# Redesigning an antibody interface against ribosome hibernation promoting factor

The target is ribosome hibernation promoting factor from Gammaproteobacteria.

Target sequence: MYTINITGHHVDITPAIKDHINEKMSKIAKLSDQITSVNVTLVQDSKEQKAEARIHLPGKELFATASSEDRLFHAIDGMIEKLARQVDKHKTKQASGNHKAEVAS

Starting antibody, heavy chain then light chain, each numbered sequentially from its own first residue: VH: EVQLQQSGTVLARPGTSVKMSCKASGYISTYDIFHWVKQRPGQGLEWIGSIILSNGRTNYKQKFKGKAKLTAVTSASTAYMEVNSLTNEDSAVYYCTRLDQYSLVFYWGQGTLVTVSA VL: DIQMTQTTSSLSASLGDRVTIGCRASQDILGYLNWYQQKPDGAVRLLIYYANKLQSGVPSRFSGSGSGTHFSLTISNLEQEDIGTYFCHQDYNSRLTFGSGTKLEIK

The predicted pose of the binder on its target:
């Protein structure tokens, strides 16, 4: 129901990275069935490992980023955690708005 | 599969220093992390510290700060550990292990035996 | 630092047995838990990484399970070459810590 696109800047996008992100995103997708796409960007440079993602929902885009000085997978995990919190927060707001709309109609 | 080759057995006297090496065969990422681990006879594994190959940034267990010095030569895919002021407590096998940055896998060297005796 | 506890220091089992070795972390390590076999000659072999993923070249009779703070390694159909000491290892942060090990003997 949603697509995941992973882009690397000086990062090899390996099966291990794909599997890790897909597994973590599948848990986020259980929080909301309205996610249409996820765009992940991973960046490595001499000082740090960075992960960022954009989640697209109807009429909204959620964004999270995280970094780690040591390990790319820690940056991915931090980004995923932030993203999960935003999706859950958005689900709560949408549930309230849907309830009001149903009552008013 | 990448192999880690560690330098050979060292027989040392108290008060001296030893420098050992850990070379990765084949191609590895310069962002990989090399860890060093100590094992005394009949004892468990104890982490000493780590070094990132690309930038030389190190992290040490507190008890090894000032005792162990980690360095690396990026172009040679080689990490080094120097242990100074040797005592009998430093007699151990020292392992290096490499974290592959693009996976969750650690690769281990065969170990370097260091024996300190008068 | 994160403490890793293996309460069983030694284990004796027969060929063909199924054995389970436990490991506990002092905090949630988000699945960053690895299992190693150390042979009597000192050689260290990765068996399981990230709690339950089988390393390439490791027989499928080895499996890992658990999450959070409680983890286990299971060896099915025990074979003679499984003799050795089994360690758990956390890599949740850059400061690695290890369990004390479980020595496996075949009787």
């Amino acid at each position: 129901m949603y697509t995941i696109n992973i882009t690397g800047h000086h990062v090899d996008i390996t099966p291990a990275i794909k599997d890790h992100i897909n597994e973590k995103m599948s848990k986020i997708a259980k929080l909301s069935d309205q996610i249409t796409s996820v765009n992940v960007t991973l960046v490595q440079d001499s000082k740090e490992q960075k992960a960022e993602a954009r989640i697209h929902l109807p009429g909204k885009e959620l964004f999270a980023t995280a970094s780690s000085e040591d390990r790319l997978f820690h940056a991915i995990d931090g980004m995923i955690e932030k993203l999960a919190r935003q999706v859950d927060k958005h689900k709560t707001k949408q549930a309230s708005g849907n309830h009001k709309a149903e009552v008013a109609s | 599969e990448v192999q880690l080759q560690q330098s050979g057995t060292v027989l040392a006297r108290p008060g001296t220093s030893v420098k050992m090496s850990c070379k990765a065969s084949g191609y590895i990422s310069t962002y990989d992390i090399f860890h060093w681990v100590k094992q005394r006879p009949g004892q468990g594994l104890e982490w000493i510290g780590s070094i990132i190959l690309s930038n030389g940034r190190t992290n040490y267990k507190q008890k090894f700060k000032g005792k162990a010095k980690l360095t690396a030569v990026t172009s040679a895919s080689t990490a080094y550990m120097e242990v100074n002021s040797l005592t009998n407590e430093d007699s151990a096998v020292y392992y290096c292990t490499r974290l592959d940055q693009y996976s969750l896998v650690f690769y281990w060297g065969q170990g370097t035996l260091v024996t300190v005796s008068a | 630092d994160i403490q890793m506890t293996q309460t069983t220091s030694s284990l004796s089992a027969s060929l063909g047995d199924r054995v389970t070795i436990g490991c506990r972390a002092s905090q949630d390590i988000l699945g960053y838990l690895n299992w190693y076999q150390q042979k009597p000659d000192g050689a260290v072999r990765l068996l399981i990484y990230y709690a339950n993923k089988l390393q390439s070249g490791v027989p499928s009779r080895f499996s890992g399970s658990g999450s959070g703070t409680h983890f286990s390694l299971t060896i099915s159909n025990l074979e003679q070459e499984d003799i050795g000491t089994y360690f758990c290892h956390q890599d949740y942060n850059s400061r690695l810590t290890f369990g004390s090990g479980t020595k496996l003997e075949i009787k």

The structures here are models, and every reported effect on binding comes from a computed interface score, not from a laboratory measurement.

## Heavy-chain Y102->D

This edit replaced a large aromatic residue in CDR-H3 with a small, negatively charged one. The mutant was a poorer predicted binder than the starting design, which therefore remained the running best.

In the starting model, heavy-chain Y102 lay against target residues V11, D12, T14, I17, Q44 and L72. Its side chain hydrogen-bonded to Q44 and to the backbone of H10, while its own backbone hydrogen-bonded to T14. D102 kept the backbone bond to T14, but its side chain reached little beyond D12, where it packed and hydrogen-bonded to the backbone. That also set its negative charge close to the negative charge of D12. Repulsion between the two, together with the lost packing, probably accounts for the result.

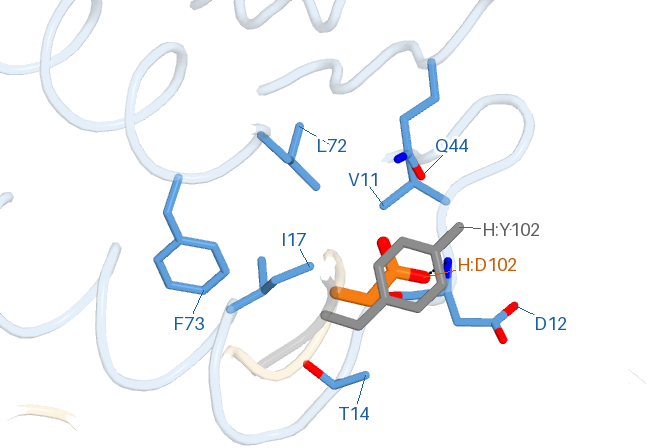
Close-up of heavy-chain Y102->D, with the old side chain in gray, the new one in orange and target residues V11, D12, T14, I17, Q44, L72 and F73 in blue. In every panel, a dashed line is a polar contact in that particular model; some don't hold up in repeat predictions, and the text doesn't count them.

## Heavy-chain Y102->L with light-chain N93->S

Here the same CDR-H3 tyrosine became leucine, and N93 in CDR-L3 became serine. Predicted binding was improved, and both edits were carried into a new running best.

The contacts alone would not have suggested this. Heavy-chain L102 kept the backbone hydrogen bond to target T14 and packed against that residue, but the rest of the tyrosine's contacts were gone. Light-chain N93 had made only a slight contact with target H74, and S93 made no lasting one. Other contacts disappeared too: the salt bridge from heavy-chain R57 to E69, the packing of light-chain Y32 on R71, and the hydrogen bond from light-chain S94 to D70. The model does not show where the gain came from, and because the edits were made together, neither can be credited alone. What can be said is that leucine, unlike aspartate, brings no negative charge near D12.

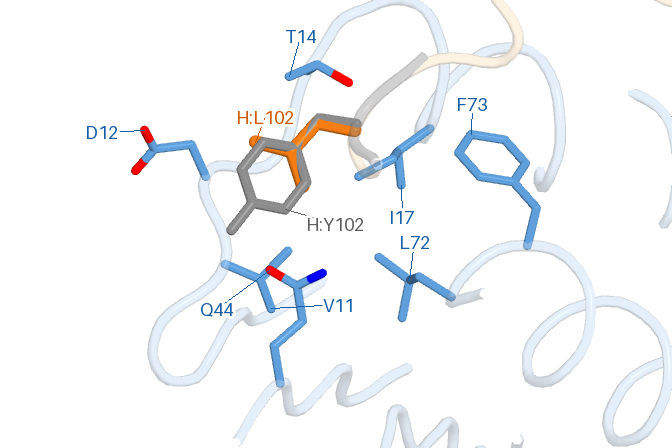
Close-up of heavy-chain Y102->L, with target residues V11, D12, T14, I17, Q44, L72 and F73.

## Heavy-chain L99->I with heavy-chain L104->N

Both edits fell in CDR-H3, one swapping a greasy side chain for another of similar size, the other replacing a greasy side chain with a polar one. The modelled interface improved again, and I99 and N104 joined the running best.

Heavy-chain I99 packed on target R71 just as L99 had. The clearer change was at position 104: leucine had only packed on F73, whereas asparagine kept that packing and added a hydrogen bond to R71. Nearby, a backbone hydrogen bond to H74 passed from light-chain Y92 to light-chain D91. A polar side chain able to satisfy the charged R71 is a plausible source of the gain, though the paired edits leave the shares of I99 and N104 unresolved.

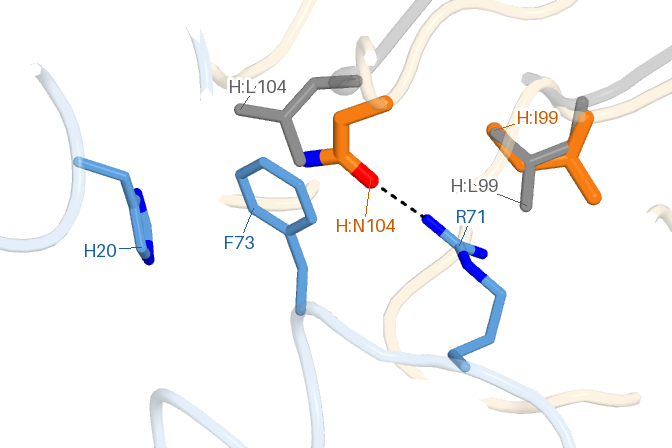
Close-up of heavy-chain L104->N and L99->I, with target residues H20, R71 and F73.

## Heavy-chain L102->Y with heavy-chain N104->L

This pair returned two CDR-H3 positions to their starting residues while leaving heavy-chain I99 and light-chain S93 in place. The mutant was predicted to bind worse, so L102 and N104 stayed.

Heavy-chain Y102 recovered packing on target V11, D12 and T14 and a hydrogen bond to Q44, and it held on to the backbone bond to T14. Heavy-chain L104 still packed on F73 but no longer hydrogen-bonded to R71. The loss of that polar partner for R71 may have outweighed the tyrosine's added contacts. The test does not separate the two positions, but it does show that more contact at position 102 was not enough to rescue the pair.

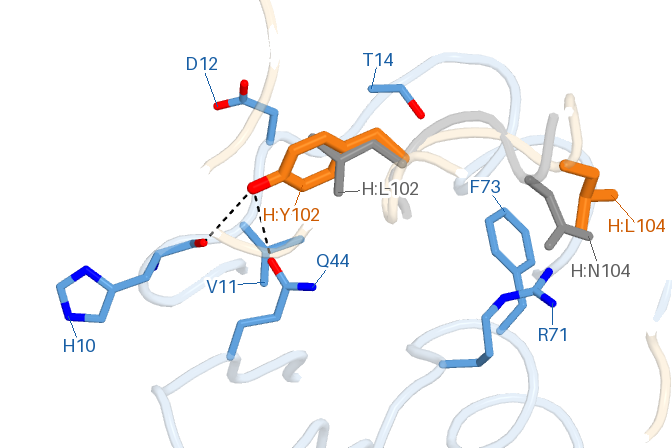
Close-up of heavy-chain L102->Y and N104->L, with target residues H10, V11, D12, T14, Q44, R71 and F73.

## Heavy-chain Y31->R with heavy-chain I99->H

An arginine replaced the tyrosine in CDR-H1, and a histidine replaced the isoleucine in CDR-H3. The combination was computed to be unfavorable, and neither edit was kept.

Heavy-chain Y31 had packed on target Q44 and D45. R31 packed on Q44 and hydrogen-bonded to the backbone of D45, but formed no salt bridge with D45's side chain. H99 still packed on R71. Around them, heavy-chain R57 gained a salt bridge with D70, while heavy-chain I33 lost its packing on D70 and R71, and heavy-chain N55 lost its hydrogen bond to the backbone of S46. Those losses in the neighboring loops probably cost more than the new polar contacts returned, though which edit caused them is unclear.

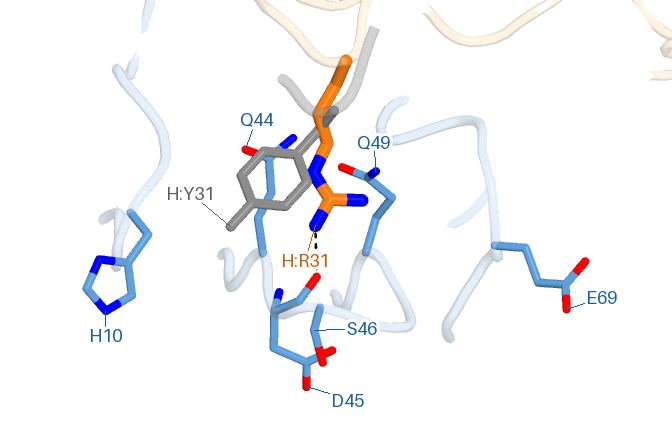
Close-up of heavy-chain Y31->R, with target residues H10, Q44, D45, S46, Q49 and E69.

## Heavy-chain Y31->I with light-chain Y32->R

Two tyrosines were removed at once, one from CDR-H1 and one from CDR-L1. Predicted binding was greatly reduced, and the running best was unchanged.

Before the edits, heavy-chain Y31 packed on target Q44 and D45. Light-chain Y32 packed on F73, H74 and D77, and hydrogen-bonded to D77 and to the backbone of F73. The mutant could not be placed on the target with any confidence, so there are no reliable new contacts to compare. Losing two aromatic side chains that also carry a polar hydroxyl is a reasonable explanation, but the damage cannot be divided between them.

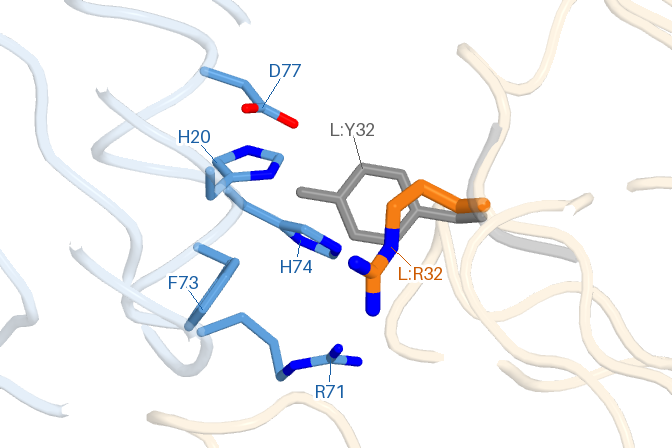
Close-up of light-chain Y32->R, with the mutant laid onto the earlier design's pose and target residues H20, R71, F73, H74 and D77 drawn.

## Light-chain G31->E

In CDR-L1, a glycine with no side chain became a negatively charged glutamate. This single edit made a better predicted binder, and E31 entered the running best.

Light-chain G31 had made no lasting contact, and E31 itself only grazed target K24. The larger changes were next door. Light-chain Y50 now packed on K24 and hydrogen-bonded to D77, while light-chain Y32 gave up its contacts with F73 and heavy-chain I52 its packing on D70. The likeliest reason for the gain is the attraction between a negative charge and the positively charged K24.

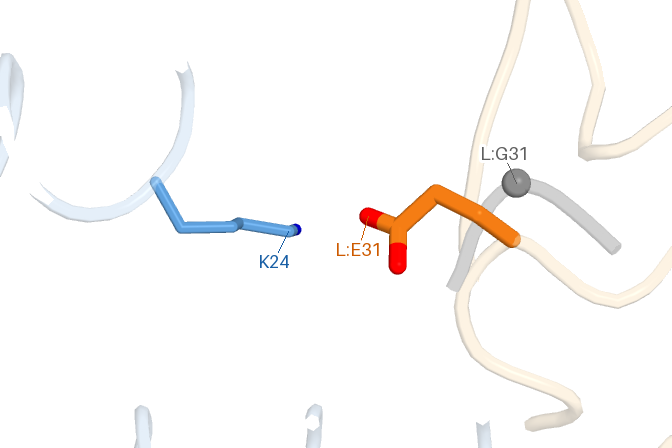
Close-up of light-chain G31->E, with target residue K24.

## Heavy-chain F106->Y

This edit added a hydroxyl to an aromatic ring near the end of CDR-H3. Predicted binding was unchanged, and F106 was retained.

Heavy-chain F106 touched target R71 only lightly, whereas Y106 hydrogen-bonded to it. The contacts do not explain why the extra bond brought no predicted benefit. R71 was already hydrogen-bonded to heavy-chain N104, so a further polar partner may simply have added little.

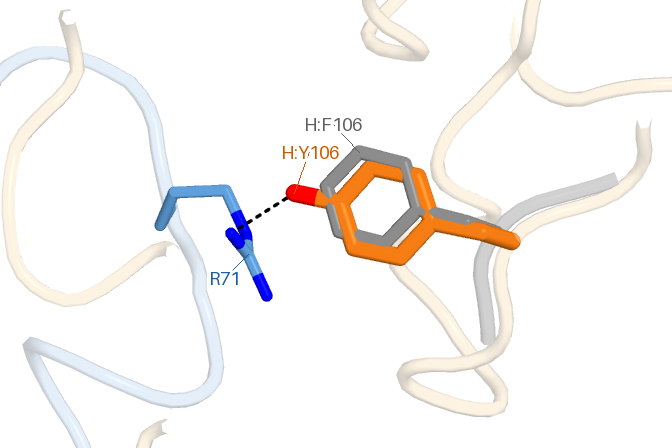
Close-up of heavy-chain F106->Y, with target residue R71.

## Heavy-chain Y31->H with heavy-chain I33->R

Both edits were in CDR-H1: a smaller aromatic ring at position 31, and a positive charge in place of a greasy side chain at position 33. The modelled interface deteriorated, and Y31 and I33 stayed.

On paper, the new contacts looked attractive. Heavy-chain H31 packed on target Q44 and S46 and hydrogen-bonded to the backbone of D45. Heavy-chain R33 formed salt bridges with E69 and D70, where I33 had only packed on D70, and heavy-chain I52 gained packing on E69. Against this, heavy-chain N55 lost its hydrogen bond to the backbone of S46. That one loss does not obviously outweigh the new salt bridges, so the contacts leave the result largely unexplained.

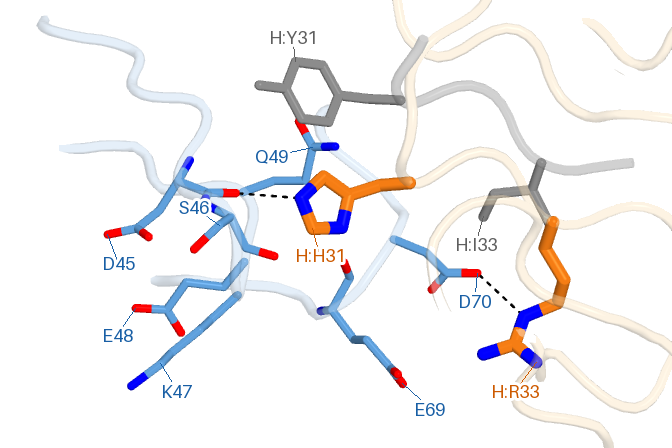
Close-up of heavy-chain Y31->H and I33->R, with target residues D45, S46, K47, E48, Q49, E69 and D70.

## Light-chain S94->K

A small polar residue in CDR-L3 became a long, positively charged one. The mutant was predicted to bind about as well as the running best, which was left as it stood.

Light-chain S94 had made only a marginal contact with target D70. K94 packed on both E69 and D70 and formed a salt bridge with E69. Heavy-chain R57 already paired with E69, which may be why a second positive charge there gained nothing.

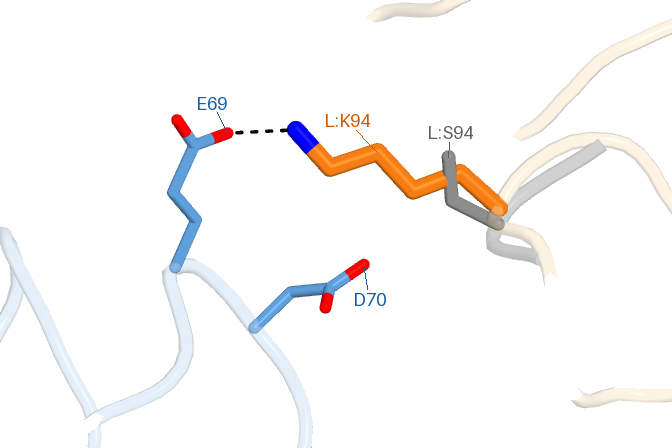
Close-up of light-chain S94->K, with target residues E69 and D70.

## Heavy-chain L102->D with light-chain Y32->W

Aspartate returned to position 102 of CDR-H3, this time alongside a tryptophan in CDR-L1. The pair was a poorer predicted binder, and both edits were dropped.

Heavy-chain D102 retained the packing on target T14 and the backbone hydrogen bond to it, but again brought a negative charge close to D12. Light-chain W32 packed on F73, H74 and D77, yet lost the hydrogen bond that Y32 had made to D77. Charge repulsion at D12 is a likely contributor, in keeping with the earlier aspartate mutant, and the missing bond to D77 may be another.

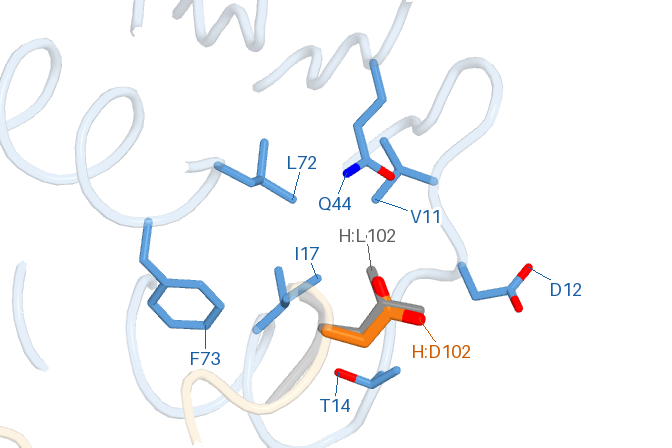
Close-up of heavy-chain L102->D, with target residues V11, D12, T14, I17, Q44, L72 and F73.

## Heavy-chain I99->R

This edit put a long, positively charged side chain where a compact greasy one had been. It was computed to be highly unfavorable, and I99 stayed.

Heavy-chain R99 still packed on target R71, but now as one positive charge beside another. Heavy-chain N104 lost its hydrogen bond to R71, and the backbone hydrogen bond of light-chain D91 moved from H74 to R71. Repulsion between the two arginines is the natural inference, and with no second edit present, the drop belongs to this change.

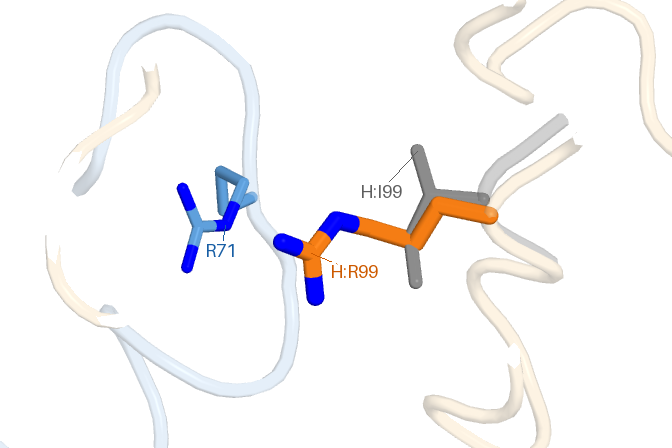
Close-up of heavy-chain I99->R, with target residue R71.

## Heavy-chain L102->G with light-chain Y92->N

Glycine stripped the side chain from position 102, while asparagine replaced a tyrosine in CDR-L3. Predicted binding held steady, and the running best was kept.

Heavy-chain G102 preserved the backbone hydrogen bond to target T14 but lost leucine's packing on it. Light-chain N92 touched H74 as lightly as Y92 had. The simplest reading is that neither side chain contributes much, although opposing effects could also have cancelled.

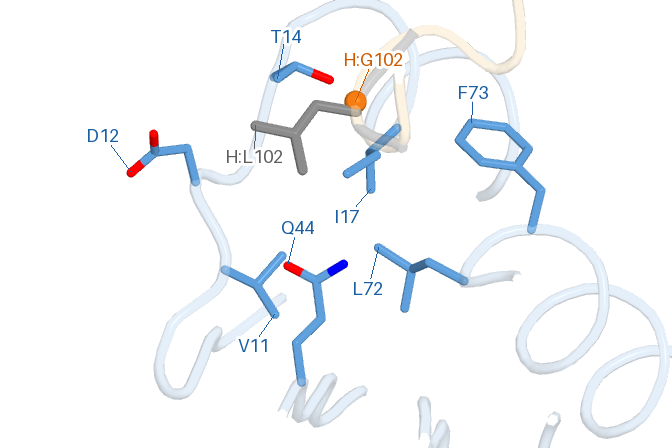
Close-up of heavy-chain L102->G, with target residues V11, D12, T14, I17, Q44, L72 and F73.

## Heavy-chain Y31->L with light-chain Y32->K

The same two tyrosines were replaced again, now by leucine in CDR-H1 and lysine in CDR-L1. The mutant was predicted to bind worse, and both tyrosines remained.

Heavy-chain L31 packed on target Q44, D45 and S46, covering at least as much as Y31 had. Light-chain K32 exchanged the hydrogen bond to D77 for a salt bridge and still packed on H74, but no longer packed on D77. Since contacts were largely replaced, the loss of aromatic character is a possible cause, at one position or both.

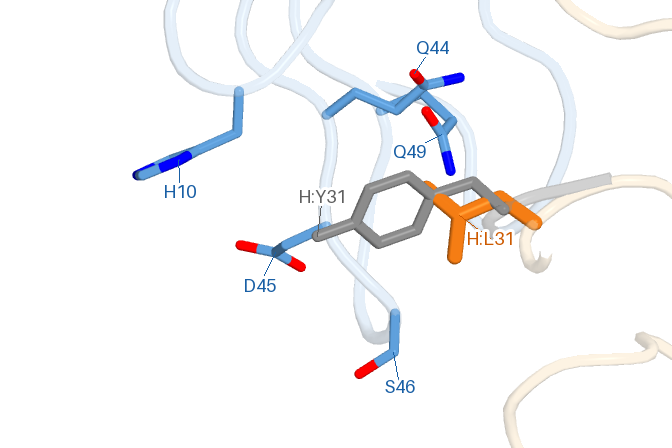
Close-up of heavy-chain Y31->L, with target residues H10, Q44, D45, S46 and Q49.

## Heavy-chain F106->I

An aromatic ring in CDR-H3 gave way to a smaller, branched greasy side chain. Predicted binding fell sharply, and F106 was kept.

Heavy-chain F106 had only brushed target R71, and I106 made no lasting contact. Some contacts appeared elsewhere: heavy-chain I52 with D70, light-chain E31 in a salt bridge with K24, and light-chain Y32 with the backbone of F73. Others vanished, namely light-chain Y50's packing and hydrogen bond with K24, and light-chain D91's backbone bond to H74. So large a drop from so slight a direct contact suggests that the ring matters mainly by supporting the binder's own loops, a role tyrosine could also fill.

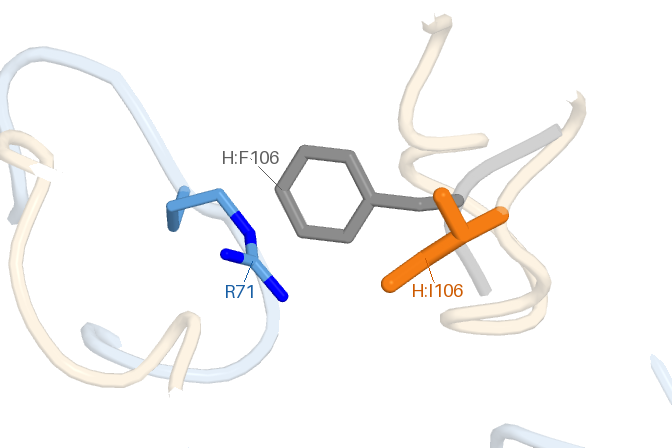
Close-up of heavy-chain F106->I, with target residue R71.

## Heavy-chain R57->N with heavy-chain L102->M

A charged residue in CDR-H2 became a neutral one, and leucine 102 became the longer, more flexible methionine. The pair was computed to be neutral, and neither edit was adopted.

Heavy-chain N57 made no lasting contact, so R57's salt bridge with target E69 was gone. Heavy-chain M102 kept the backbone bond to T14 and packed on V11 and D12 as well as T14. The added packing may have offset the lost salt bridge, or neither may count for much.

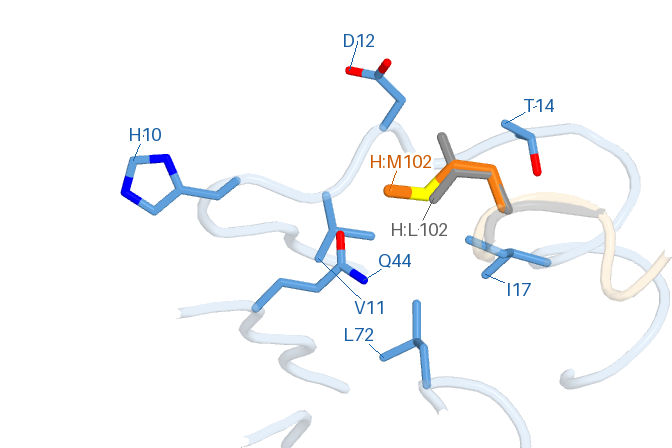
Close-up of heavy-chain L102->M, with target residues H10, V11, D12, T14, I17, Q44 and L72.

## The final design

The best design overall was the running best set by light-chain G31->E. It carries heavy-chain L102, I99 and N104 with light-chain S93 and E31, and it is predicted to bind far better than the starting antibody. Its interface is modelled with confidence.

Final antibody, heavy chain then light chain: VH: EVQLQQSGTVLARPGTSVKMSCKASGYISTYDIFHWVKQRPGQGLEWIGSIILSNGRTNYKQKFKGKAKLTAVTSASTAYMEVNSLTNEDSAVYYCTRIDQLSNVFYWGQGTLVTVSA VL: DIQMTQTTSSLSASLGDRVTIGCRASQDILEYLNWYQQKPDGAVRLLIYYANKLQSGVPSRFSGSGSGTHFSLTISNLEQEDIGTYFCHQDYSSRLTFGSGTKLEIK

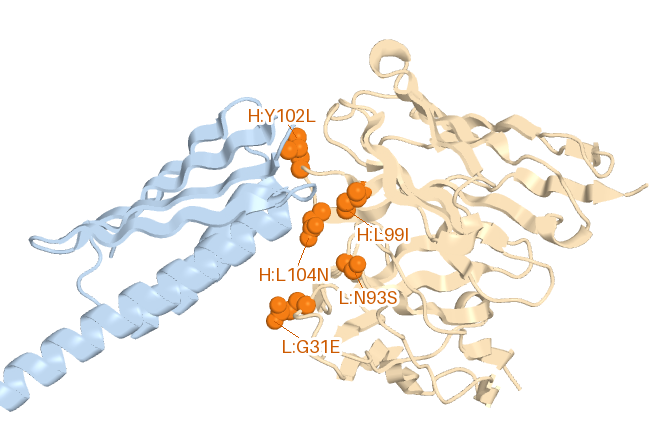
The whole final complex, with the target in pale blue, the binder in pale orange and the side chains that differ from the start as orange spheres.

## What this target wants from a binder

The predictions favor matching charge to each patch of the target. Near D12, heavy-chain position 102 should avoid a negative charge: aspartate did worse both alone and in a pair. Leucine served well there, and glycine and methionine matched it in paired edits, so the backbone bond to T14 may matter more than the side chain.

Around R71, the predictions favor a compact greasy residue at heavy-chain 99 and argue strongly against arginine. Asparagine at heavy-chain 104, which can pack on F73 and hydrogen-bond to R71, looks preferable to leucine, though it was only ever tested alongside other edits. Heavy-chain 106 wants an aromatic ring; phenylalanine and tyrosine were equivalent, and isoleucine was much worse.

Tyrosine is the safest choice at heavy-chain 31, facing Q44 and D45, and at light-chain 32, facing H74 and D77. Every replacement tried at either position came out worse, but always in a pair, so the cost of each remains uncertain. Heavy-chain I33 is likewise best left alone, with the same caution.

Near K24, a negative charge at light-chain 31 is favored, next to light-chain Y50, which reaches K24 and D77. Extra positive charge aimed at E69 offered no predicted gain from light-chain 94, and losing heavy-chain R57 cost nothing when paired with methionine at 102. The broader lesson is that new contacts alone did not foretell a better predicted binder: several mutants gained salt bridges or packing and still fell behind.